Q: What is the target, and where is the site?

A: It is a Hyphomonas protein containing a peptidase C1A, or papain-like, domain, and the sequence used may be just one domain of it. The site spans a helical surface, neighbouring strands and the C-terminal tail. All structures and outcomes here are predictions, with no binding measurements behind them.

Q: The target sequence is: MSCLSCATSTAHGLMAATPEDLSVEYLFYHSVQQMPAANPDEGTTFDATASALLFEGQPAEQIWPYANIQAYGADWNPPAHSAPLHKAHLDSVPSNFDDIAAQFLQGRAVVMGLIITDSFYQCDHSGMLPLLTPDTERAGHAVLGVGSASNGADQFILVRNSWGAGWGMSGHAWLPRAYLELHLIEARMVEQKRTGP

The starting binder, a nanobody, is: QVQLQESGGGLVQPGGSLTLSCAASGYTAGRLLIGWFRQAPGKENEGVAAIFISSGFLTYADSVKGRFTISRDNAKDTVYLRMNSLKPEDTAIYYCASVSRNERTGGTDEYWGQGTQVTVSS

Co-folded model of the target and the binder:
């Protein structure tokens, strides 16, 4: 489940205003090591990712680029490096529309855990979901909330997905309040870590 | 206001054991995590072990896995770090730290103890 690592890495880079993207694969690797089986095919959790971000941090993307990953075999390990490691907290926030949207007013992004449905997979090029009936739940997934909007009757959170620019509106979707009330399970923010007392 | 008081540090020979205690007091609403960080001379502060309060998830730095155990006594609001098989590279000031959500601002507050010295030397 590298989608959580993708969303978290983008939020971290934004919070810390780093001049370069941060290594998603490095964060994913260390979050997997926090899981009991340490099996990347079984994914990770928010707490495992929070642990990895806090204790191991992330170097710049160039240290372990996503495009350089192998299958998750014996040689899937962090490259040797002496690059700076950027550490942060990944902390819980109230998991509801209004509290998440309030963070956008402060220029903050929110990592959002969802149980995604067939409608999510069928997001169209405008970023809108078809809101199927029935709308079968398929998987846990993480996205990055980056803004909100209203069209009078409905309210939305704009999310950035990790499935490339071909999905949705250039990799983004407008998730309606009603969708989030059914399928949002967790929200987290990346927060600055002090270097000590 | 949260206050954290460490105890249990000292001088120990390589291969020895110590248990550190962190007594927490004060207002604790919104606590997200409590744990141990350490700073060796000339090195950056690093995480050692922590407990995520809501889930009970335990985390450890790779360098201490299998040797250190973090635990919490809910009745005393005290967190322990049992350190076994100590090595010279474990020499550091060990800090108890707590992270809480600031409900007023929406951000986070970090609280740190004064630290306790652990020295592993023959």
């Amino acid at each position: 489940m590298s989608c959580l690592s993708c969303a978290t890495s983008t939020a971290h880079g934004l919070m810390a205003a780093t001049p370069e993207d941060l290594s998603v694969e490095y964060l994913f690797y260390h979050s997997v090591q926090q899981m009991p089986a340490a099996n990347p095919d079984e994914g990770t959790t928010f707490d495992a990712t929070a642990s990895a971000l806090l204790f191991e941090g992330q170097p710049a993307e160039q240290i372990w680029p996503y495009a350089n990953i192998q299958a998750y075999g014996a040689d899937w390990n962090p490259p040797a490096h002496s690059a700076p490691l950027h550490k942060a907290h990944l902390d819980s926030v109230p998991s509801n529309f209004d509290d998440i949207a309030a963070q956008f007013l402060q220029g903050r992004a929110v990592v959002m855990g969802l149980i995604i449905t067939d409608s999510f997979y069928q997001c169209d090029h405008s970023g809108m979901l078809p809101l199927l009936t029935p709308d079968t739940e398929r998987a846990g997934h993480a996205v990055l909330g980056v803004g909100s909007a209203s069209n009078g009757a409905d309210q939305f959170i704009l999310v950035r997905n990790s499935w490339g620019a071909g999905w949705g509106m250039s990799g983004h979707a407008w998730l309606p309040r009603a969708y989030l009330e059914l399928h949002l399970i967790e929200a987290r923010m990346v927060e600055q870590k002090r270097t000590g007392p | 206001q949260v206050q954290l008081q460490e105890s249990g540090g000292g001088l120990v020979q390589p291969g020895g054991s110590l248990t550190l205690s962190c007594a927490a007091s004060g207002y604790t609403a919104g606590r997200l995590l409590i744990g141990w960080f350490r700073q060796a001379p000339g090195k950056e502060n690093e995480g050692v072990a922590a407990i995520f309060i809501s889930s009970g998830f335990l985390t450890y730095a790779d360098s201490v896995k299998g040797r250190f155990t973090i635990s919490r006594d809910n009745a005393k609001d005290t967190v322990y770090l049992r350190m076994n098989s100590l090595k010279p590279e474990d020499t550091a000031i060990y800090y108890c730290a707590s992270v809480s959500r600031n409900e007023r601002t929406g951000g986070t507050d970090e609280y740190w103890g004064q630290g306790t010295q652990v020295t592993v030397s023959s």

How do the two meet?

A: With each chain numbered sequentially rather than by an antibody scheme, the binder's CDR2 lies against the target's Gln34 and the stretch from Asp47 to Phe55. CDR3 reaches the target's strands around His89 and Glu191, and framework residues meet its tail. Every change is to the binder, and each mutant is compared with the baseline, the best design so far.

Q: What happens with alanine 29 to glutamine and glycine 107 to arginine?

A: The modelled interface improves. In CDR3, Gly107 only grazes the target's Glu191, whereas arginine forms a salt bridge with it, despite the target's like-charged Arg108 nearby. Position 29, in CDR1, makes no steady contact either way, and the binder's Tyr60 loses a backbone hydrogen bond to the target's Gln34. The salt bridge plausibly explains the gain, though neither change is tested alone. Both enter the baseline.

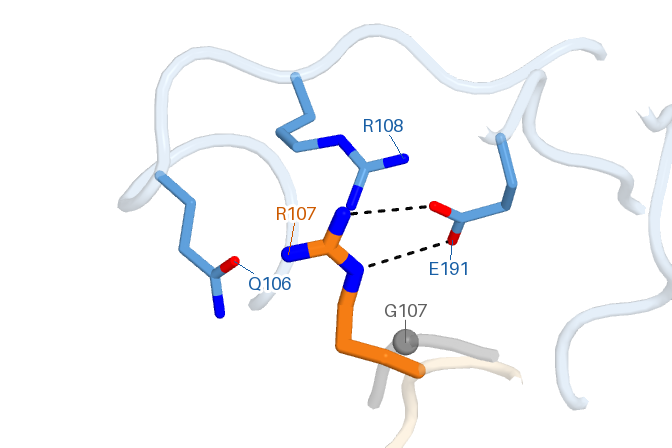
Glycine 107 to arginine near the target's Gln106, Arg108 and Glu191, with the old side chain gray, the new one orange and target residues blue. Only one of the repeated predictions is pictured each time, with dashes for its possible hydrogen bonds; only those that persist from model to model count as bonds in the text.

Q: And valine 99 to alanine with arginine 101 to glycine?

A: This mutant comes out far behind in the prediction. Val99 lightly touches the target's His89 and Asp91, and alanine reaches only His89. Arg101 brushes the target's Ser92 and Pro94, while glycine makes no steady contact. Such light contacts hardly explain the drop, so trimming both side chains may also loosen CDR3.

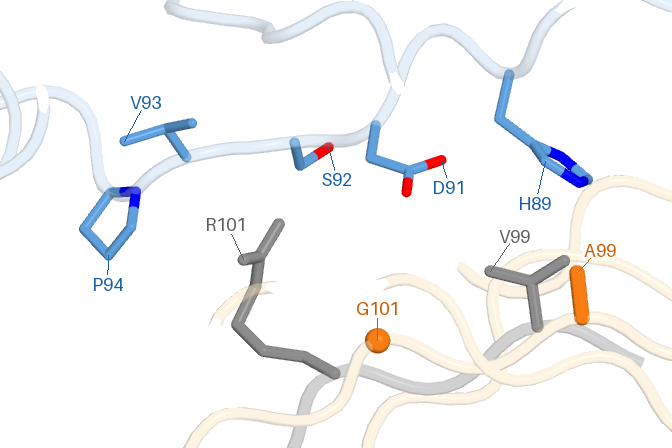
Valine 99 to alanine and arginine 101 to glycine, beside the target's His89, Asp91, Ser92 and Pro94.

Q: What about phenylalanine 52 to isoleucine and serine 55 to phenylalanine?

A: The modelled interface deteriorates sharply, and the binder can no longer be placed reliably. In the baseline's CDR2, Phe52 rests on the target's Asp47, Ala50 and Ser51, and Ser55 hydrogen-bonds to Asp47. The mutant gives up both a flat ring and a hydroxyl, and either loss could matter.

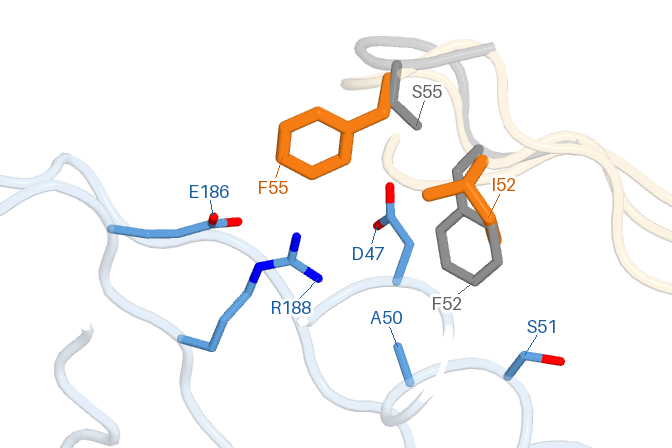
Phenylalanine 52 to isoleucine and serine 55 to phenylalanine, overlaid on the baseline pose near the target's Asp47, Ala50 and Ser51.

Q: How do phenylalanine 57 to leucine and threonine 59 to valine fare?

A: They are expected to hurt badly, leaving no dependable pose. In CDR2, Phe57 lies against the target's Gln34, Asp47 and Ala48. Thr59 hydrogen-bonds to its Gln34 and Ser51 and touches its Phe55. Valine resembles threonine in shape but lacks the hydroxyl, and leucine lacks the broad ring; their effects cannot be separated here.

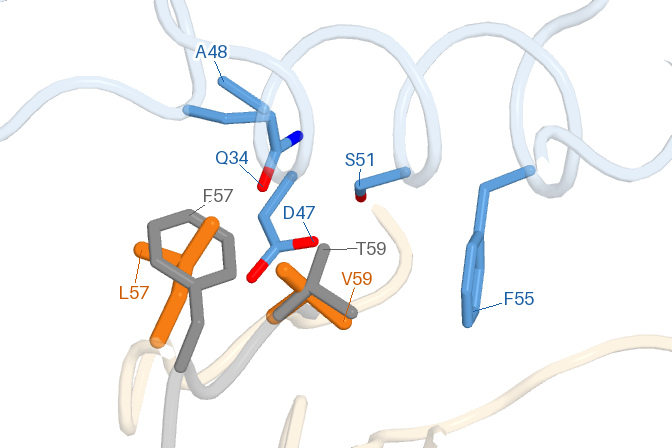
Phenylalanine 57 to leucine and threonine 59 to valine, with the target's Gln34, Asp47, Ala48, Ser51 and Phe55.

Q: What does serine 54 to arginine do?

A: It underperforms in silico. Neither side chain at this CDR2 position holds a steady contact with the target, so the contacts offer no explanation.

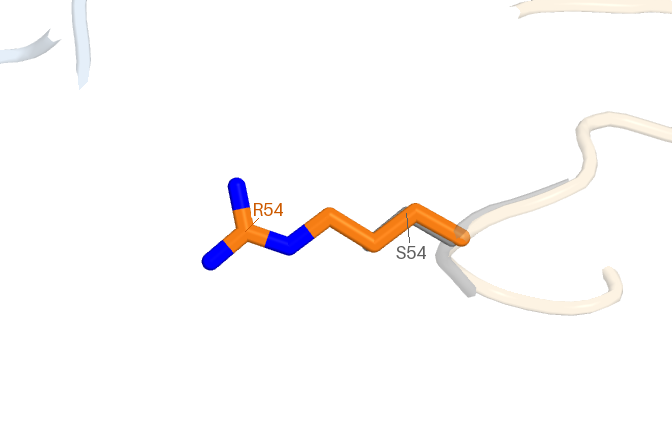
Serine 54 to arginine, with no target residue close enough to draw.

Q: And leucine 32 to glutamine, phenylalanine 52 to tyrosine and phenylalanine 57 to tyrosine?

A: The prediction puts this mutant far behind, with its placement uncertain. In the baseline, CDR1's Leu32 leans on the target's Asp91, and both phenylalanines cover the helix around its Asp47. All three replacements add polarity. The hydroxyls may lack room or partners, but no single change can be blamed.

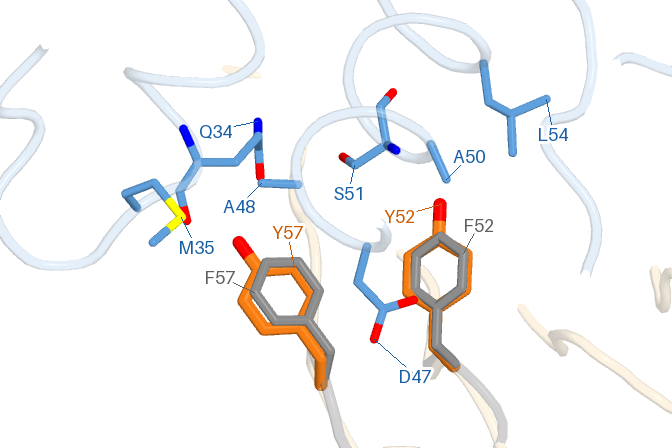
Phenylalanines 52 and 57 to tyrosine, overlaid on the baseline pose near the target's Gln34, Asp47, Ala48, Ala50 and Ser51.

Q: What about arginine 31 to isoleucine?

A: It outperforms the baseline in silico and is kept. Neither residue at this CDR1 position steadily touches the target, but other contacts shift. The binder's Leu33, Ala50 and Val99 now pack against the target's Leu54, Phe55 and His89, respectively, while Leu32 leaves the target's Asp91. The benefit seems indirect, perhaps through how CDR1 settles.

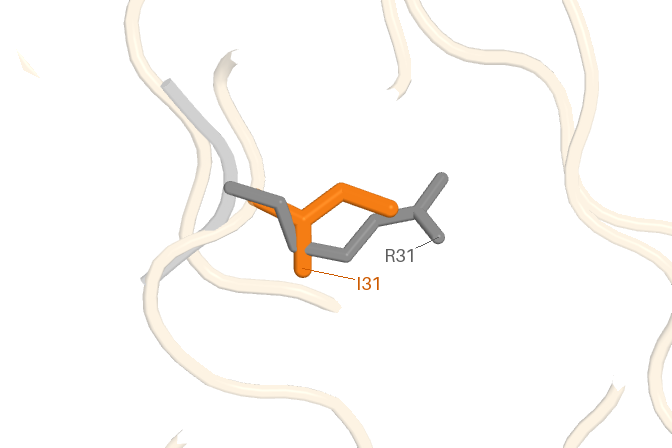
Arginine 31 to isoleucine, with no target residue within drawing range.

Q: How about phenylalanine 57 to valine with valine 99 to histidine?

A: The modelled interface deteriorates greatly. His99 keeps the packing against the target's His89 and adds hydrogen bonds to it and to Asp91. Val57, however, only skims the target's Asp47, where the ring also covered Gln34 and Ala48, and the binder's Leu33 loses the target's Leu54. The lost packing may outweigh the new bonds, though histidine's own effect is unknown.

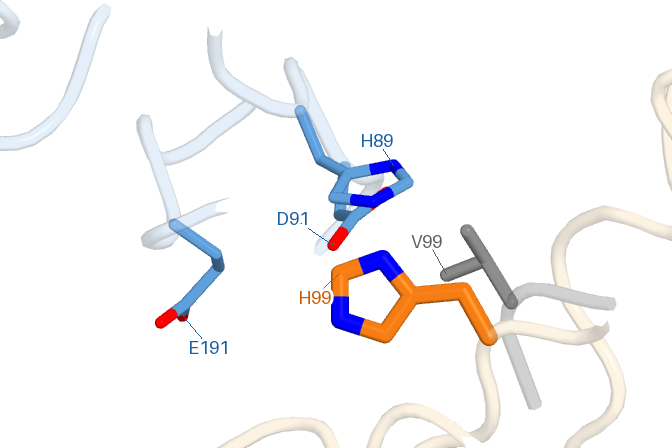
Valine 99 to histidine beside the target's His89, Asp91 and Glu191.

Q: And phenylalanine 52 to tyrosine with glutamate 110 to tyrosine?

A: The pair is expected to hurt severely, and no trustworthy pose emerges. Glu110, in CDR3, hydrogen-bonds to the target's His89 and Arg194, with backbone atoms involved in the Arg194 link. A bulky, neutral ring may suit this polar spot poorly, but the added hydroxyl at position 52 could equally be responsible.

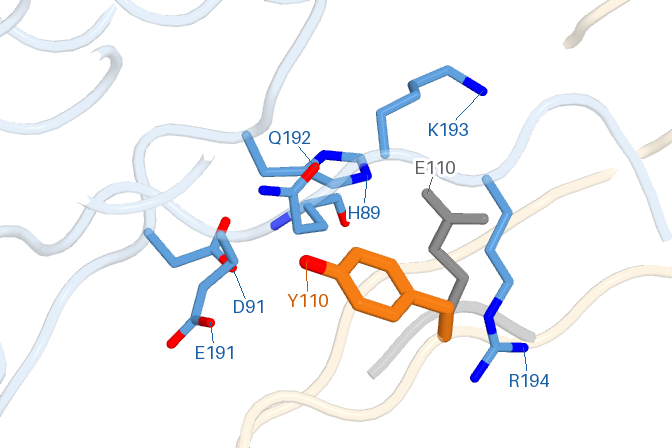
Glutamate 110 to tyrosine, overlaid on the baseline pose near the target's His89, Glu191 and Arg194.

Q: What follows from arginine 101 to lysine and aspartate 109 to proline?

A: The mutant underperforms heavily in silico. In this baseline, Arg101 hydrogen-bonds to the backbone of the target's Ser92, whereas lysine only brushes Asp91 and Ser92. Proline removes Asp109's salt bridge to the target's Arg194 and may constrain CDR3. The binder's Leu32 regains the target's Asp91, but Leu33 and Phe37 lose packing, suggesting a wider shift.

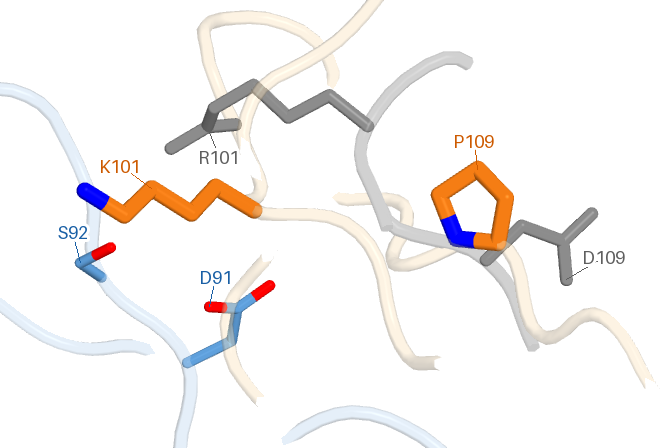
Arginine 101 to lysine and aspartate 109 to proline near the target's Asp91 and Ser92, with the old binder overlaid on the new pose.

Q: And serine 55 to isoleucine?

A: It falls far behind in the prediction, with no reliable placement. Isoleucine cannot make serine's hydrogen bond to the target's Asp47, and it puts nonpolar bulk beside a charge. This change alone is enough, suggesting that the position needs a small hydrogen-bond donor.

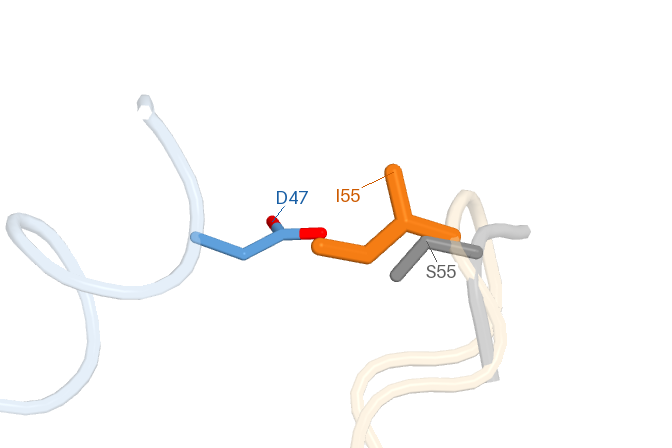
Serine 55 to isoleucine, overlaid on the baseline pose beside the target's Asp47.

Q: What about serine 55 to glutamine with threonine 59 to glutamine?

A: The modelled interface deteriorates markedly, and the pose becomes uncertain. The original hydroxyls bond to the target's Asp47, Gln34 and Ser51. Glutamine can hydrogen-bond too, but it may be too long at one or both positions.

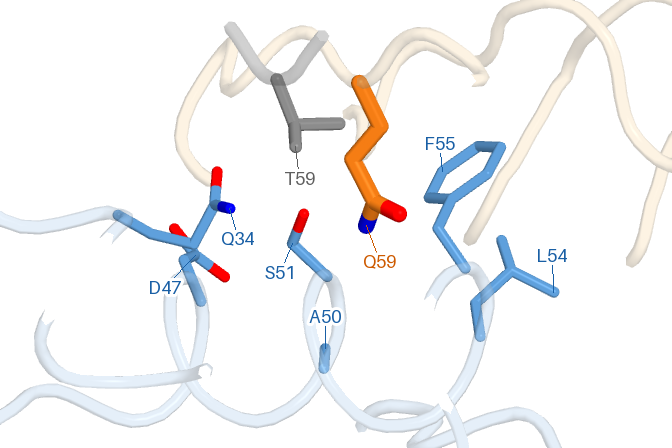
Threonine 59 to glutamine among the target's Gln34, Ser51, Leu54 and Phe55.

Q: How does phenylalanine 52 to valine fare?

A: It is expected to hurt a great deal. Valine just reaches the target's Asp47 and loses the ring's packing on Ala50 and Ser51. The binder's Thr59 also loses its hydrogen bond to the target's Gln34, so the ring probably helps seat the rest of CDR2.

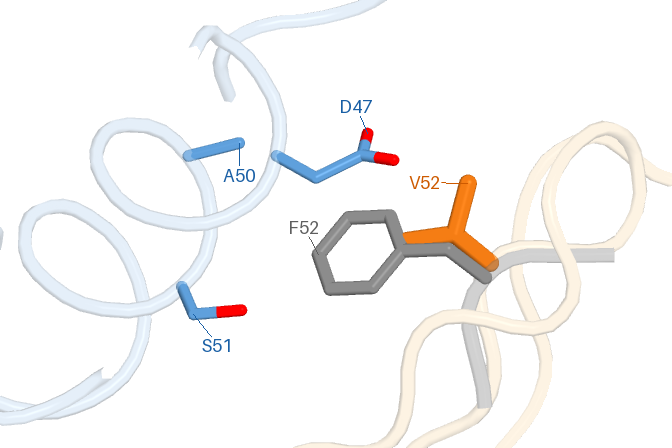
Phenylalanine 52 to valine beside the target's Asp47, Ala50 and Ser51.

Q: What does serine 54 to arginine do on the baseline carrying Ile31?

A: It comes out about level in the prediction and is not kept. Position 54 still has no steady target contact, although the binder's Glu110 gains a salt bridge to the target's Arg194.

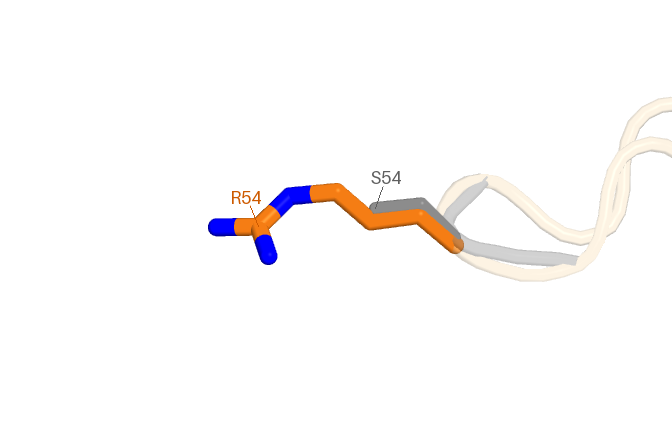
Serine 54 to arginine, with no target residue near enough to show.

Q: And serine 55 to tyrosine, threonine 59 to serine and arginine 107 to glutamine?

A: This mutant underperforms by a wide margin in silico and has no dependable pose. Tyrosine is much larger than the serine that bonds to the target's Asp47. Ser59 keeps a hydroxyl but drops a methyl that may help packing on the target's Phe55. Gln107 removes a like charge near the target's Arg108, yet any relief is hidden in the combination.

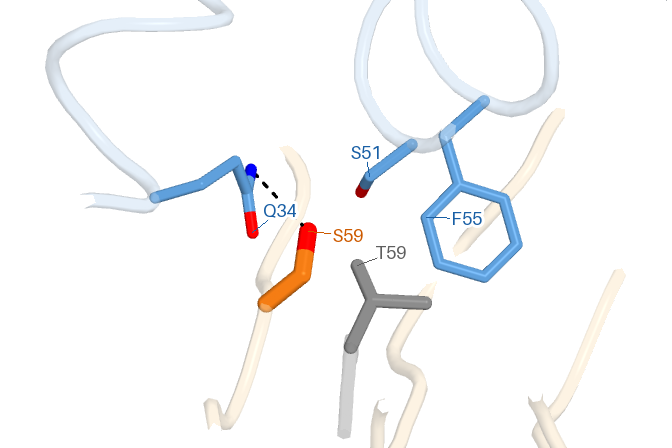
Threonine 59 to serine near the target's Gln34, Ser51 and Phe55.

Q: What about phenylalanine 52 to tyrosine, aspartate 109 to serine and glutamate 110 to leucine?

A: The modelled interface deteriorates steeply, and the binder's position is unresolved. Both acidic side chains facing the target's Arg194 are gone, along with the means to hydrogen-bond to its His89. Tyr52 is present again, so the cost of losing the acids remains unclear.

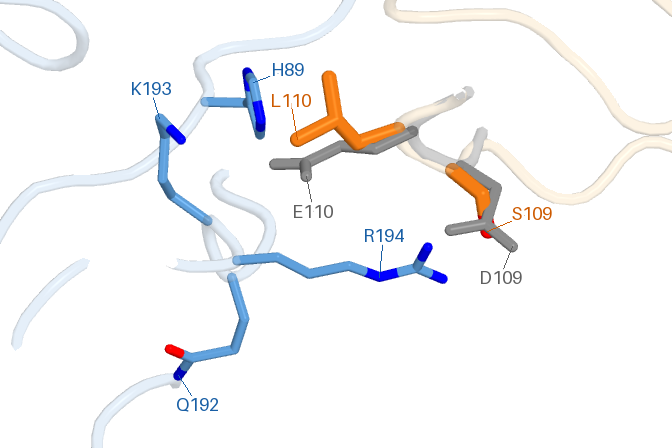
Aspartate 109 to serine and glutamate 110 to leucine, overlaid on the baseline pose near the target's His89, Lys193 and Arg194.

Q: And glycine 30 to glutamate, serine 54 to arginine and arginine 104 to threonine?

A: The mutant comes out ahead in the prediction and becomes the baseline. Arg54 now hydrogen-bonds to the target's Ser92, and framework Trp112 extends its packing to the target's Arg194 and Thr195. Positions 30, in CDR1, and 104, in CDR3, make no steady contact before or after. Arg54 alone gave no predicted gain, so the credit belongs to the combination.

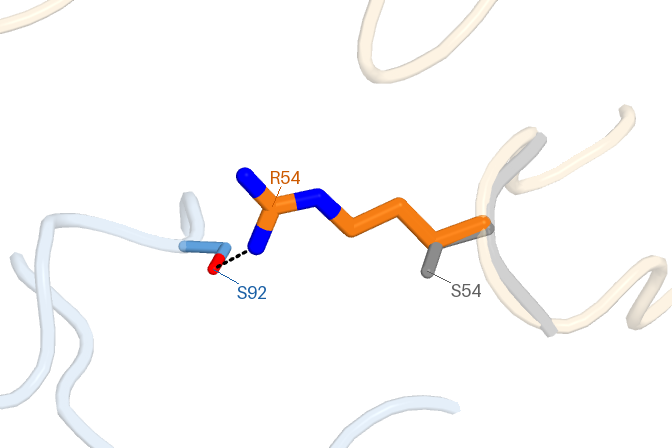
Serine 54 to arginine beside the target's Ser92.

Q: Which design is best overall?

A: That last mutant, which far outperforms the start in silico and has a confidently modelled interface. It carries Gln29, Glu30, Ile31, Arg54, Thr104 and Arg107.

Its sequence is: QVQLQESGGGLVQPGGSLTLSCAASGYTQEILLIGWFRQAPGKENEGVAAIFIRSGFLTYADSVKGRFTISRDNAKDTVYLRMNSLKPEDTAIYYCASVSRNETTGRTDEYWGQGTQVTVSS

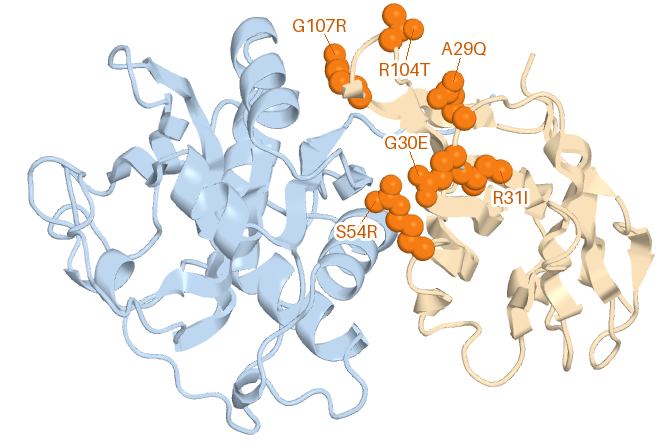
The final complex, with the target pale blue, the binder pale orange and side chains that differ from the start as orange spheres.

Q: What does this target want from a binder?

A: The predictions favor a closely fitted CDR2 against the target's helices. The clearest preferences are the binder's Phe52, whose ring covers the helix, and Ser55, whose small hydroxyl meets the target's Asp47. They also favor keeping the ring of Phe57 and the short, polar Thr59, though these are only changed in combinations.

In CDR3, the favored pattern is Val99 against the target's His89, Arg101 at its Ser92 backbone, Arg107 near its Glu191, and Asp109 and Glu110 toward its Arg194, again on evidence from combined changes. Framework Phe37 and Trp112, never varied, cover the target's Leu54, Phe55 and tail.

The predictions argue against shrinking the CDR2 rings, enlarging position 55, or stripping charged contacts from CDR3, and every mutant with Tyr52 fares poorly. Predicted gains come instead from positions with little or no initial contact, such as Ile31, while the existing core stays intact.